The target was the toxin RelE3: MYSILYSPGARRDLQKLPIDVAKRIVTAIREIQDDPKAHAKKLKGSPKSPLYSLRIGEYRVIMSIDGDKLIIFVIEVGHRSVIYRKS

The starting design was a 90-residue minibinder: MSEAERAFRRISENLLEAIREALIHPEAAAGLMRLAAALAEMPGVDPDDRRRFLSSALDLMISIGRGSDDPDVREALELARRERERLRRQ

Co-folded model of the target and the binder:
């Protein structure tokens, strides 16, 4: 079973969300904990890219999945429409 | 700016912050350095941005890993030093 770690950025992302949404996202990541590569989609890039995406409703989670250390490292959580924000 | 470049900037910024915290999560340190090296080869991204990011990630890990006895941090430090030497040969 993979260990799940959250980057500082991902922790801040979750804190900005309504608590019910944040709980749903955390639950969804735990549900794939046994075989995360089977459930997340590999991001387009080099063939050896360790980056994966998991869609949860209107939100997307970007994560690294380390099969050697059995670690899911959550890098970013965001609403799918946030790409152009000026903050 | 392309969608790939925007994603790279967001992810690389978050990854640098994660590396800064590697002593808190030492089990992730080597994986973070492998991810940094992989992200630096992402296609569709400005080569100067990739190189600048990788150099920053390597310098940061070497700085925070100096003096650590944690074997996961020392593995990450070894990876970072090897990657720095690879960059110097280019």
């Amino acid at each position: 079973m993979y260990s799940i770690l959250y980057s500082p950025g991902a922790r801040r992302d979750l804190q900005k969300l309504p608590i019910d949404v944040a709980k749903r996202i955390v639950t969804a990541i735990r549900e794939i904990q046994d075989d995360p590569k089977a459930h997340a989609k590999k991001l387009k890039g080099s063939p050896k890219s360790p980056l994966y995406s998991l869609r949860i409703g209107e939100y997307r989670v970007i994560m690294s999945i380390d099969g050697d250390k059995l670690i899911i490292f959550v890098i970013e959580v965001g609403h799918r429409s946030v790409i152009y924000r000026k903050s | 700016m392309s969608e790939a470049e925007r994603a790279f900037r967001r992810i690389s910024e978050n990854l640098l912050e994660a590396i800064r915290e590697a002593l808190i999560h030492p089990e992730a340190a080597a994986g973070l350095m492998r991810l940094a090296a992989a992200l630096a080869e992402m296609p569709g991204v400005d080569p100067d941005d990739r190189r600048r990011f990788l150099s920053s990630a390597l310098d940061l890990m070497i700085s925070i890993g100096r003096g650590s006895d944690d074997p996961d941090v020392r593995e990450a430090l070894e990876l970072a030093r090897r990657e720095r030497e690879r960059l110097r040969r280019q």

The site on RelE3 combined hydrophobic side chains with scattered charges. Its strands supplied Leu5, Ile71, Phe73 and Ile75, along with the acidic Asp66 and Glu76. A helix carried Pro8, Arg11 and Arg12, and loops added Pro50, Leu51 and Lys69. The binder met this surface mainly through its first two helices, while its fourth reached Lys69.

Every structure and binding outcome here was computed, and none was measured. Each candidate was made from the parent sequence, meaning the best design up to that point.

The first candidate was Leu39Tyr, in the binder's second helix, where leucine only grazed target Leu51. The mutation was expected to weaken binding. No reliable bound arrangement emerged, so the cause is uncertain, though the larger, more polar ring may have been hard to accommodate.

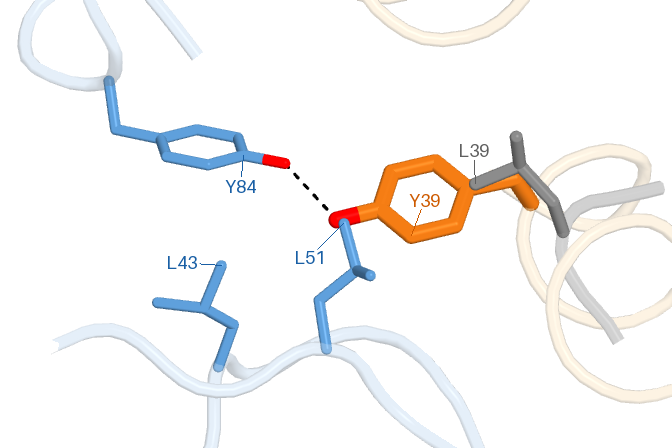
Leu39Tyr, with the old side chain in gray, the new one in orange, and target Leu43, Leu51 and Tyr84 in blue. Here and below, any dashes link polar atoms that lie close in one sampled model; some don't hold up in repeat predictions, and the text doesn't count them.

His25Glu changed a binder loop residue that rested against target Leu5. With glutamate introduced, the predicted verdict was impaired binding. The complex could not be modelled with confidence, but a carboxylate would plausibly be a poorer neighbour for leucine than the histidine ring was.

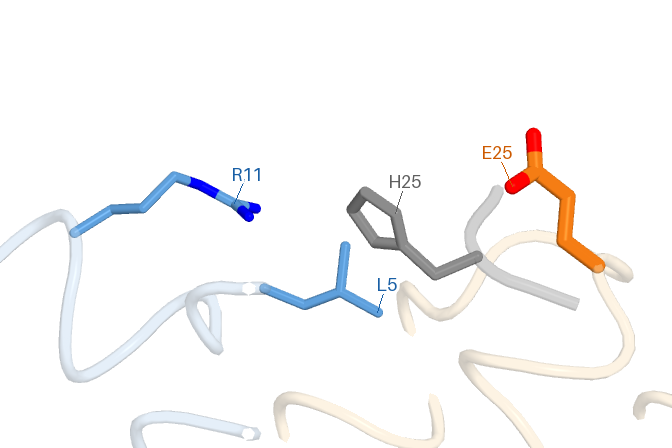
His25Glu, overlaid on the parent's pose, with target Leu5 and Arg11.

Ile11Arg replaced a first-helix isoleucine that lay against target Ile75. Predicted binding strength was far higher than for the parent sequence. The arginine formed a salt bridge with target Glu76 and a hydrogen bond to the backbone of target Tyr84. Binder Glu3 and Ala4 also settled against Tyr84, while binder Glu27 lost contact with target Leu5. Arginine's reach and charged tip probably let it tie a strand and a loop of the target together. The mutation was carried forward.

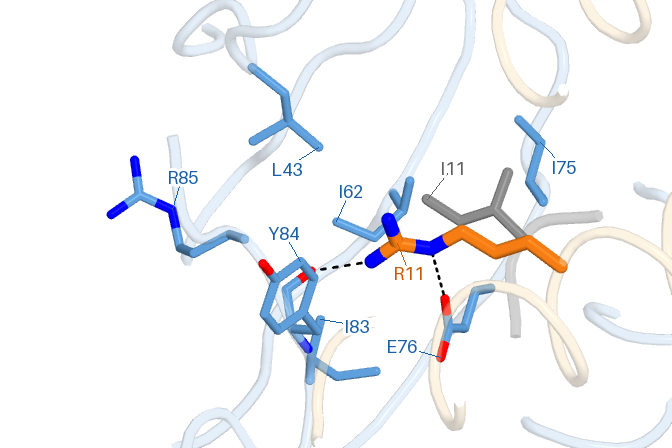
Ile11Arg among target residues including Ile62, Ile75, Glu76 and Tyr84.

Glu27Arg + Met42Ile altered a second-helix glutamate touching target Ile71 and a loop methionine touching target Tyr84. The pair was expected to improve binding, and both mutations joined the parent sequence. Arg27 hydrogen-bonded to the backbone of target Lys69, Ile42 brushed target Ser87, and binder Arg11 gained packing against target Ile75. The new hydrogen bond may have helped, but neither mutation was tested alone.

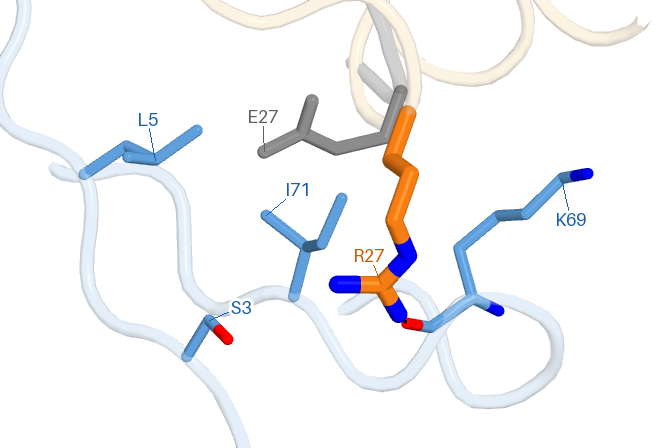
Glu27Arg with target Ser3, Leu5, Lys69 and Ile71.

Arg11His exchanged the binder arginine that now lay against target Ile62 and Ile75 while bonding to Glu76 and Tyr84. The computed verdict was a large impairment, and the variant had no dependable placement. Histidine, shorter and mostly neutral, presumably could not reproduce those polar links.

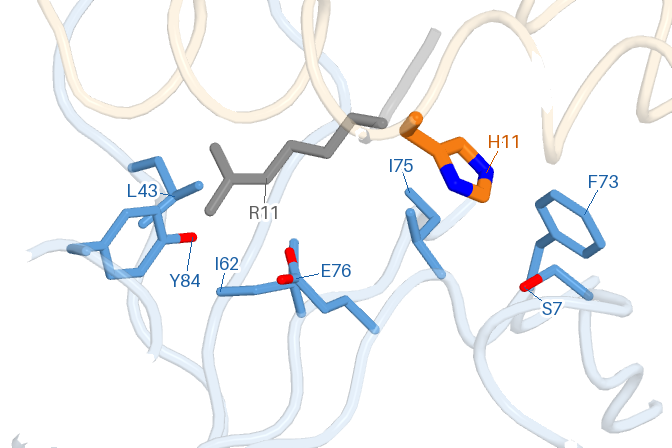
Arg11His near target Ile62, Ile75, Glu76 and Tyr84.

Arg11Ile returned the same arginine to the starting residue. Modelled binding was far weaker than for the parent sequence. Isoleucine kept contact with target Ile75 but lost Ile62, Glu76 and Tyr84. Binder Ala4 also left Tyr84, although binder Arg27 gained a hydrogen bond to target Ser3. Hydrophobic contact alone apparently did only part of this position's job.

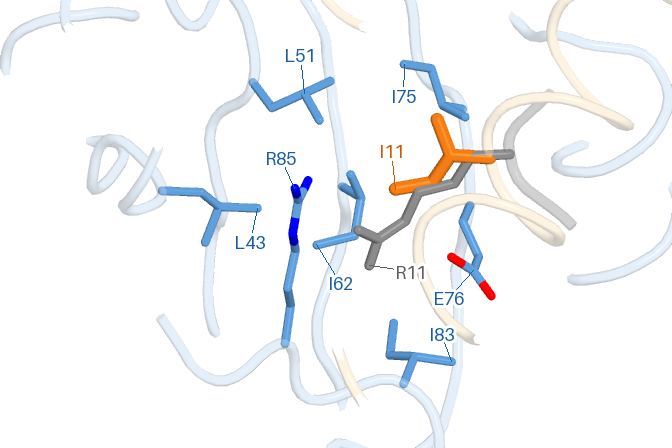
Arg11Ile with target Ile62, Ile75, Glu76 and their neighbours.

Ala7Trp put a large ring in the first helix, where alanine sat against target Tyr84. It was expected to weaken binding greatly. The tryptophan met target Leu51 and the binder shifted: its Glu3 and Ala4 came away from Tyr84 and its Arg11 from target Ile62, while its Arg27 picked up target Ile71. The small alanine probably allowed the helix a close approach that tryptophan prevented.

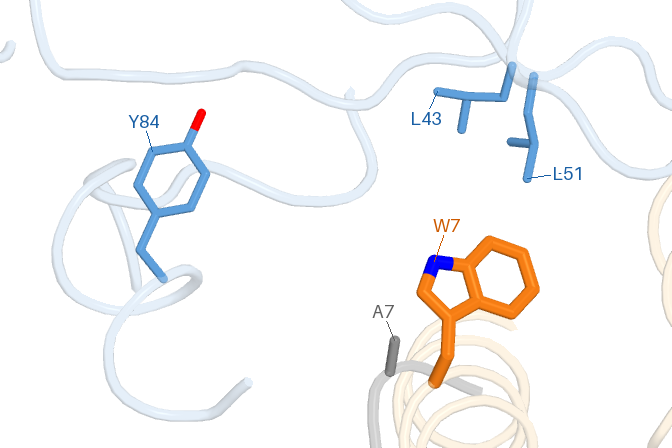
Ala7Trp with target Leu43, Leu51 and Tyr84.

Arg27Phe + Pro43Thr changed the arginine bonded to the backbone of target Lys69 and a loop proline that skimmed target Ser87. With both introduced, the prediction was severe impairment, with no trustworthy model of the complex. Phenylalanine's side chain cannot donate that hydrogen bond, and losing proline may have loosened the loop, so either could have been responsible.

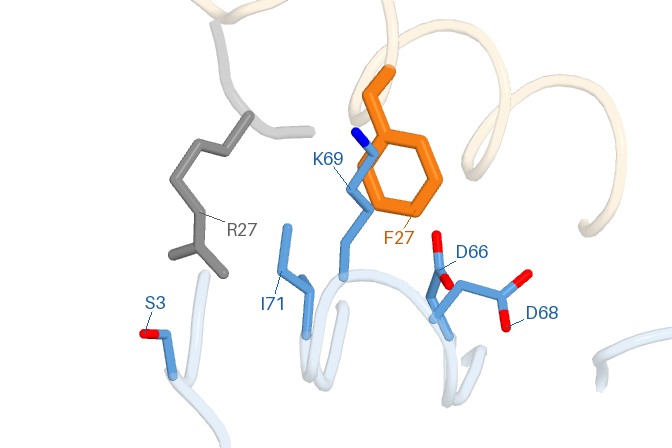
Arg27Phe, overlaid on the parent's pose, near target Asp66, Asp68, Lys69 and Ile71.

Arg10Lys swapped a first-helix residue that formed a salt bridge with target Glu76. Predicted binding was about level with the parent sequence, which stayed as it was. Lysine kept the bridge, packed against Glu76 and added a bridge to target Asp13, while binder Pro43 met target Gly45. Either positive side chain seemed to serve, and the extra contacts brought no clear benefit.

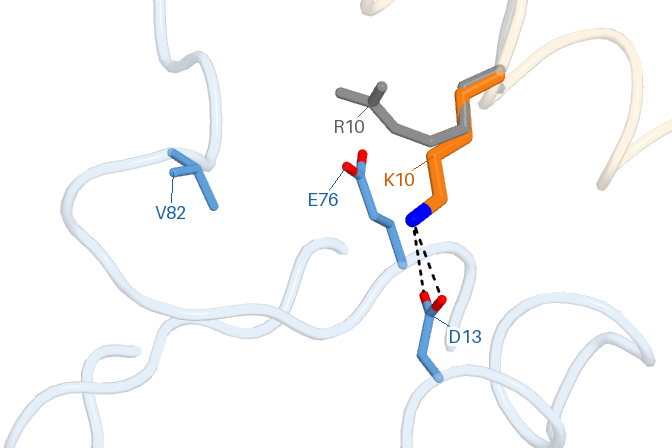
Arg10Lys with target Asp13, Glu76 and Val82.

Arg11Val + Leu39Pro replaced the arginine spanning target Ile62, Ile75, Glu76 and Tyr84, along with the leucine lightly touching target Leu51. The pair was expected to weaken binding sharply, and it yielded no reliable pose. Valine lacks arginine's reach and charge, and proline tends to disrupt helices, so both were plausible causes.

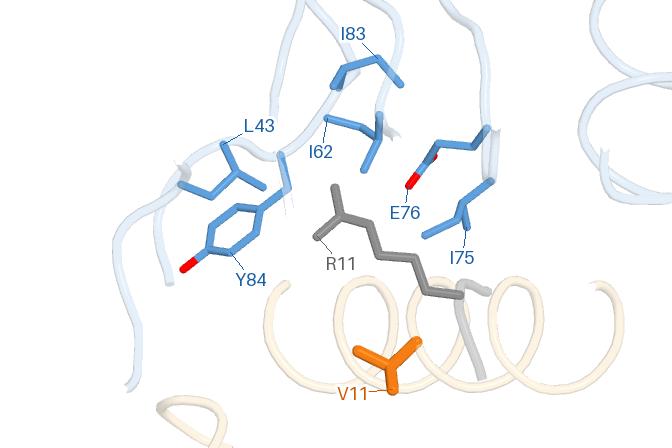
Arg11Val, overlaid on the parent's pose, near target Ile62, Ile75, Glu76 and Tyr84.

Glu17Thr altered a first-helix glutamate that lay against target Pro8 and paired with target Arg12. The computed verdict was much poorer binding. Threonine still touched Pro8, but the salt bridge disappeared and binder Glu21 lost its own Pro8 contact. The missing charge pair was the likely cost, which a new hydrogen bond from binder Arg27 to target Ser3 did not offset.

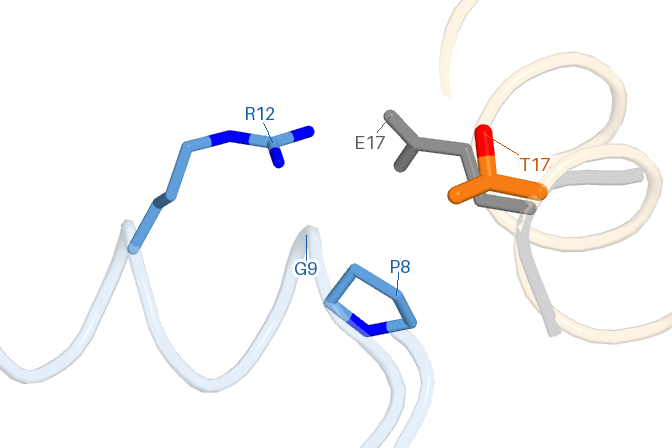
Glu17Thr with target Pro8, Gly9 and Arg12.

Arg10Asn + Arg27Asp changed the binder's partners for target Glu76 and the Lys69 backbone, respectively. Predicted binding strength fell far below that of the parent sequence, and the binder's placement was uncertain. Asparagine cannot form a salt bridge and a charged aspartate cannot stand in as a hydrogen-bond donor, so both may have contributed.

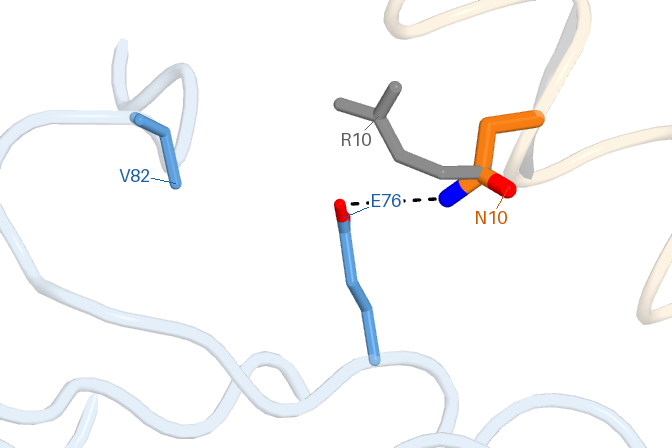
Arg10Asn with target Glu76 and Val82.

Ala4Leu + Arg34Ala involved a first-helix alanine against target Tyr84 and a second-helix arginine paired with target Asp66. Together they were expected to weaken binding substantially. Leu4 still met Tyr84, whereas Ala34 made no lasting contact with the target. That points toward the lost salt bridge, although the leucine's bulk could also have mattered.

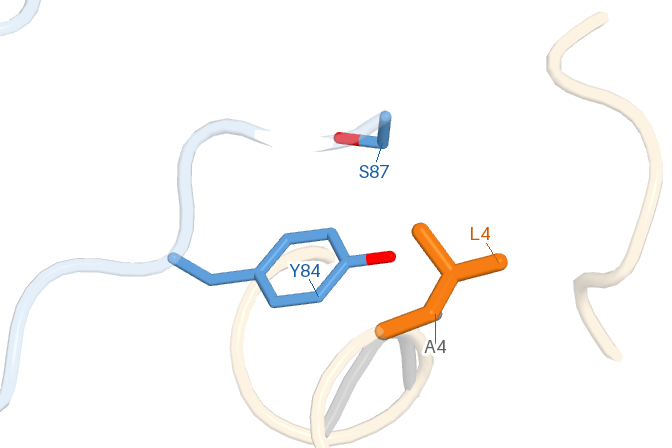
Ala4Leu with target Tyr84 and Ser87.

Glu21Arg reversed the charge of a first-helix residue that touched target Pro8 and paired with the target's own Arg11. The predicted verdict was impairment. Contact with Pro8 survived, but two positive side chains now sat close together. Their repulsion, in place of a salt bridge, probably outweighed new contacts from binder Arg27 to target Ser3 and binder Leu35 to target Phe73.

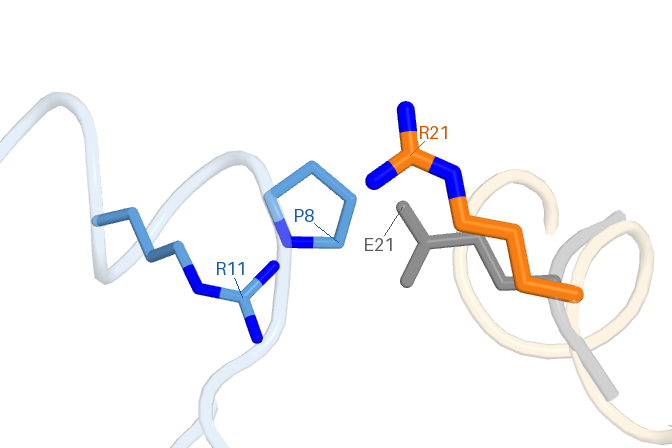
Glu21Arg with target Pro8 and Arg11.

Arg11Phe revisited the binder arginine contacting target Ile62, Ile75, Glu76 and Tyr84. Computed binding was far weaker than for the parent sequence, and no convincing complex emerged. An aromatic ring might suit the isoleucines, but it could supply neither the salt bridge nor the backbone hydrogen bond.

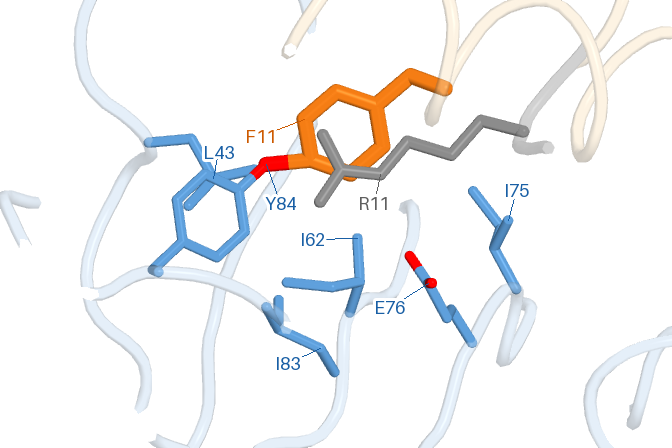
Arg11Phe near target Ile62, Ile75, Glu76 and Tyr84.

Ala4Ser + Arg11Ala changed that arginine together with an alanine resting on target Tyr84. The combination was expected to weaken binding greatly, and its bound geometry was unresolved. Given the single substitutions at position 11, losing arginine was probably explanation enough, leaving serine's role unknown.

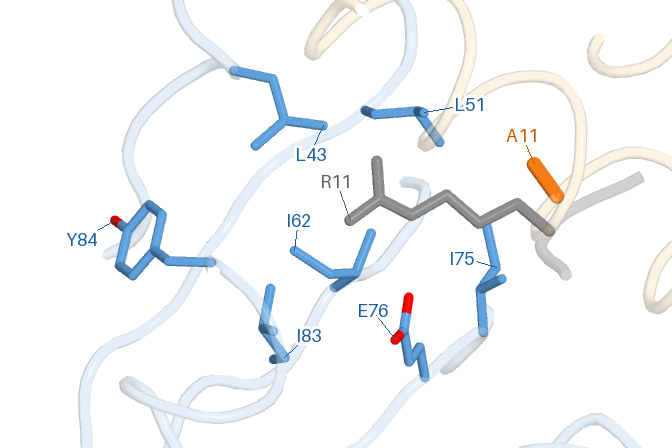
Arg11Ala among target residues including Ile62, Ile75, Glu76 and Tyr84.

Ala18Thr enlarged a first-helix residue that sat against target Phe73. With threonine introduced, the predicted verdict was improved binding, and the mutation was kept. Thr18 made only glancing contact with target Leu5, Ser7 and Pro8. These contacts did not clearly explain the gain.

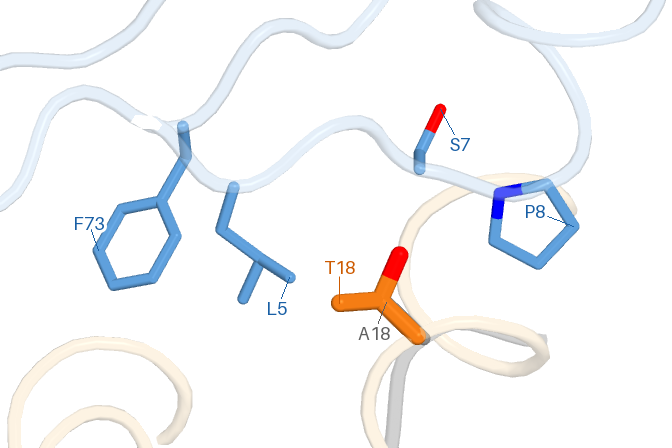
Ala18Thr with target Leu5, Ser7, Pro8 and Phe73.

Asn14Met + Gly31Leu replaced a first-helix asparagine bonded to the backbone of target Ile75 and a second-helix glycine grazing target Asp66 and Phe73. Modelled binding strength was far lower than for the parent sequence, with no reliable pose to inspect. Methionine may have forfeited the hydrogen bond, or leucine may have crowded a tight space.

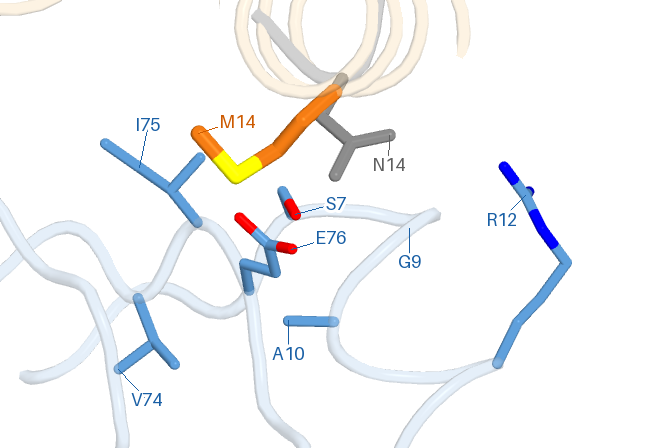
Asn14Met, overlaid on the parent's pose, near target Ser7, Val74, Ile75 and Glu76.

Arg34Ser changed the second-helix arginine that by then bridged both Asp66 and Asp68 on the target. It was expected to weaken binding severely. The variant could not be placed confidently, but a short, neutral serine would presumably lose both salt bridges, consistent with the earlier candidate containing Arg34Ala.

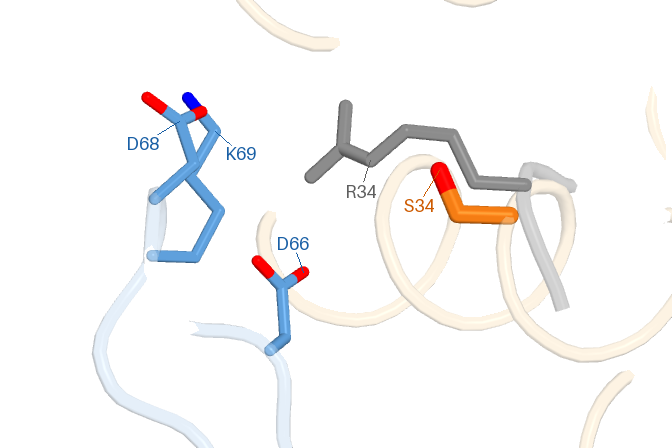
Arg34Ser, overlaid on the parent's pose, with target Asp66, Asp68 and Lys69.

The best design overall carried Ile11Arg + Ala18Thr + Glu27Arg + Met42Ile. It was predicted to bind far better than the starting design, with a confidently modelled interface.

Its sequence was: MSEAERAFRRRSENLLETIREALIHPRAAAGLMRLAAALAEIPGVDPDDRRRFLSSALDLMISIGRGSDDPDVREALELARRERERLRRQ

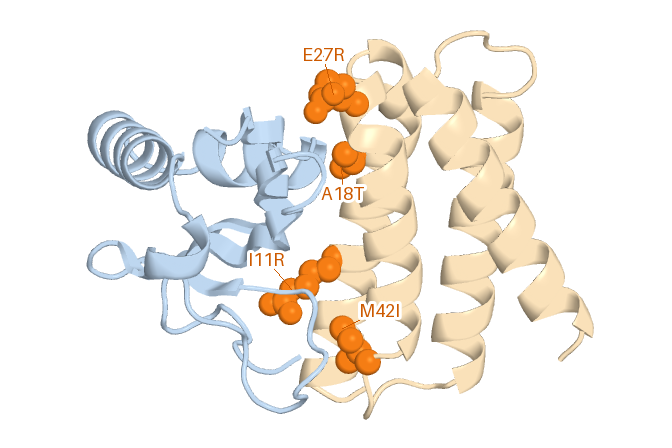
The final complex, with RelE3 in pale blue, the binder in pale orange and the side chains that differ from the start as orange spheres.

Against RelE3, the predictions favored hydrophobic packing supported by well-matched charges. The clearest preference was for arginine at binder position 11, which lay against target Ile62 and Ile75 while bonding to Glu76 and the Tyr84 backbone. They also favored arginine or lysine at 10 for target Glu76, glutamates at 17 and 21 for target Arg12 and Arg11, and arginine at 34 for target Asp66 and Asp68.

Among the residues compared, the models preferred a small alanine at 7 beside target Tyr84, threonine at 18, histidine at 25 against target Leu5, and leucine at 39 by target Pro50 and Leu51. Binder Asn14 and Arg27 supplied hydrogen bonds to the target backbone, though these positions were only changed alongside others, and the packing of binder Ala28 and Leu32 against target Phe73 went untested. The predictions argued against neutral replacements at 11, 17 or 34, a positive charge at 21, a negative one at 25, and bulky rings at 7 or 39.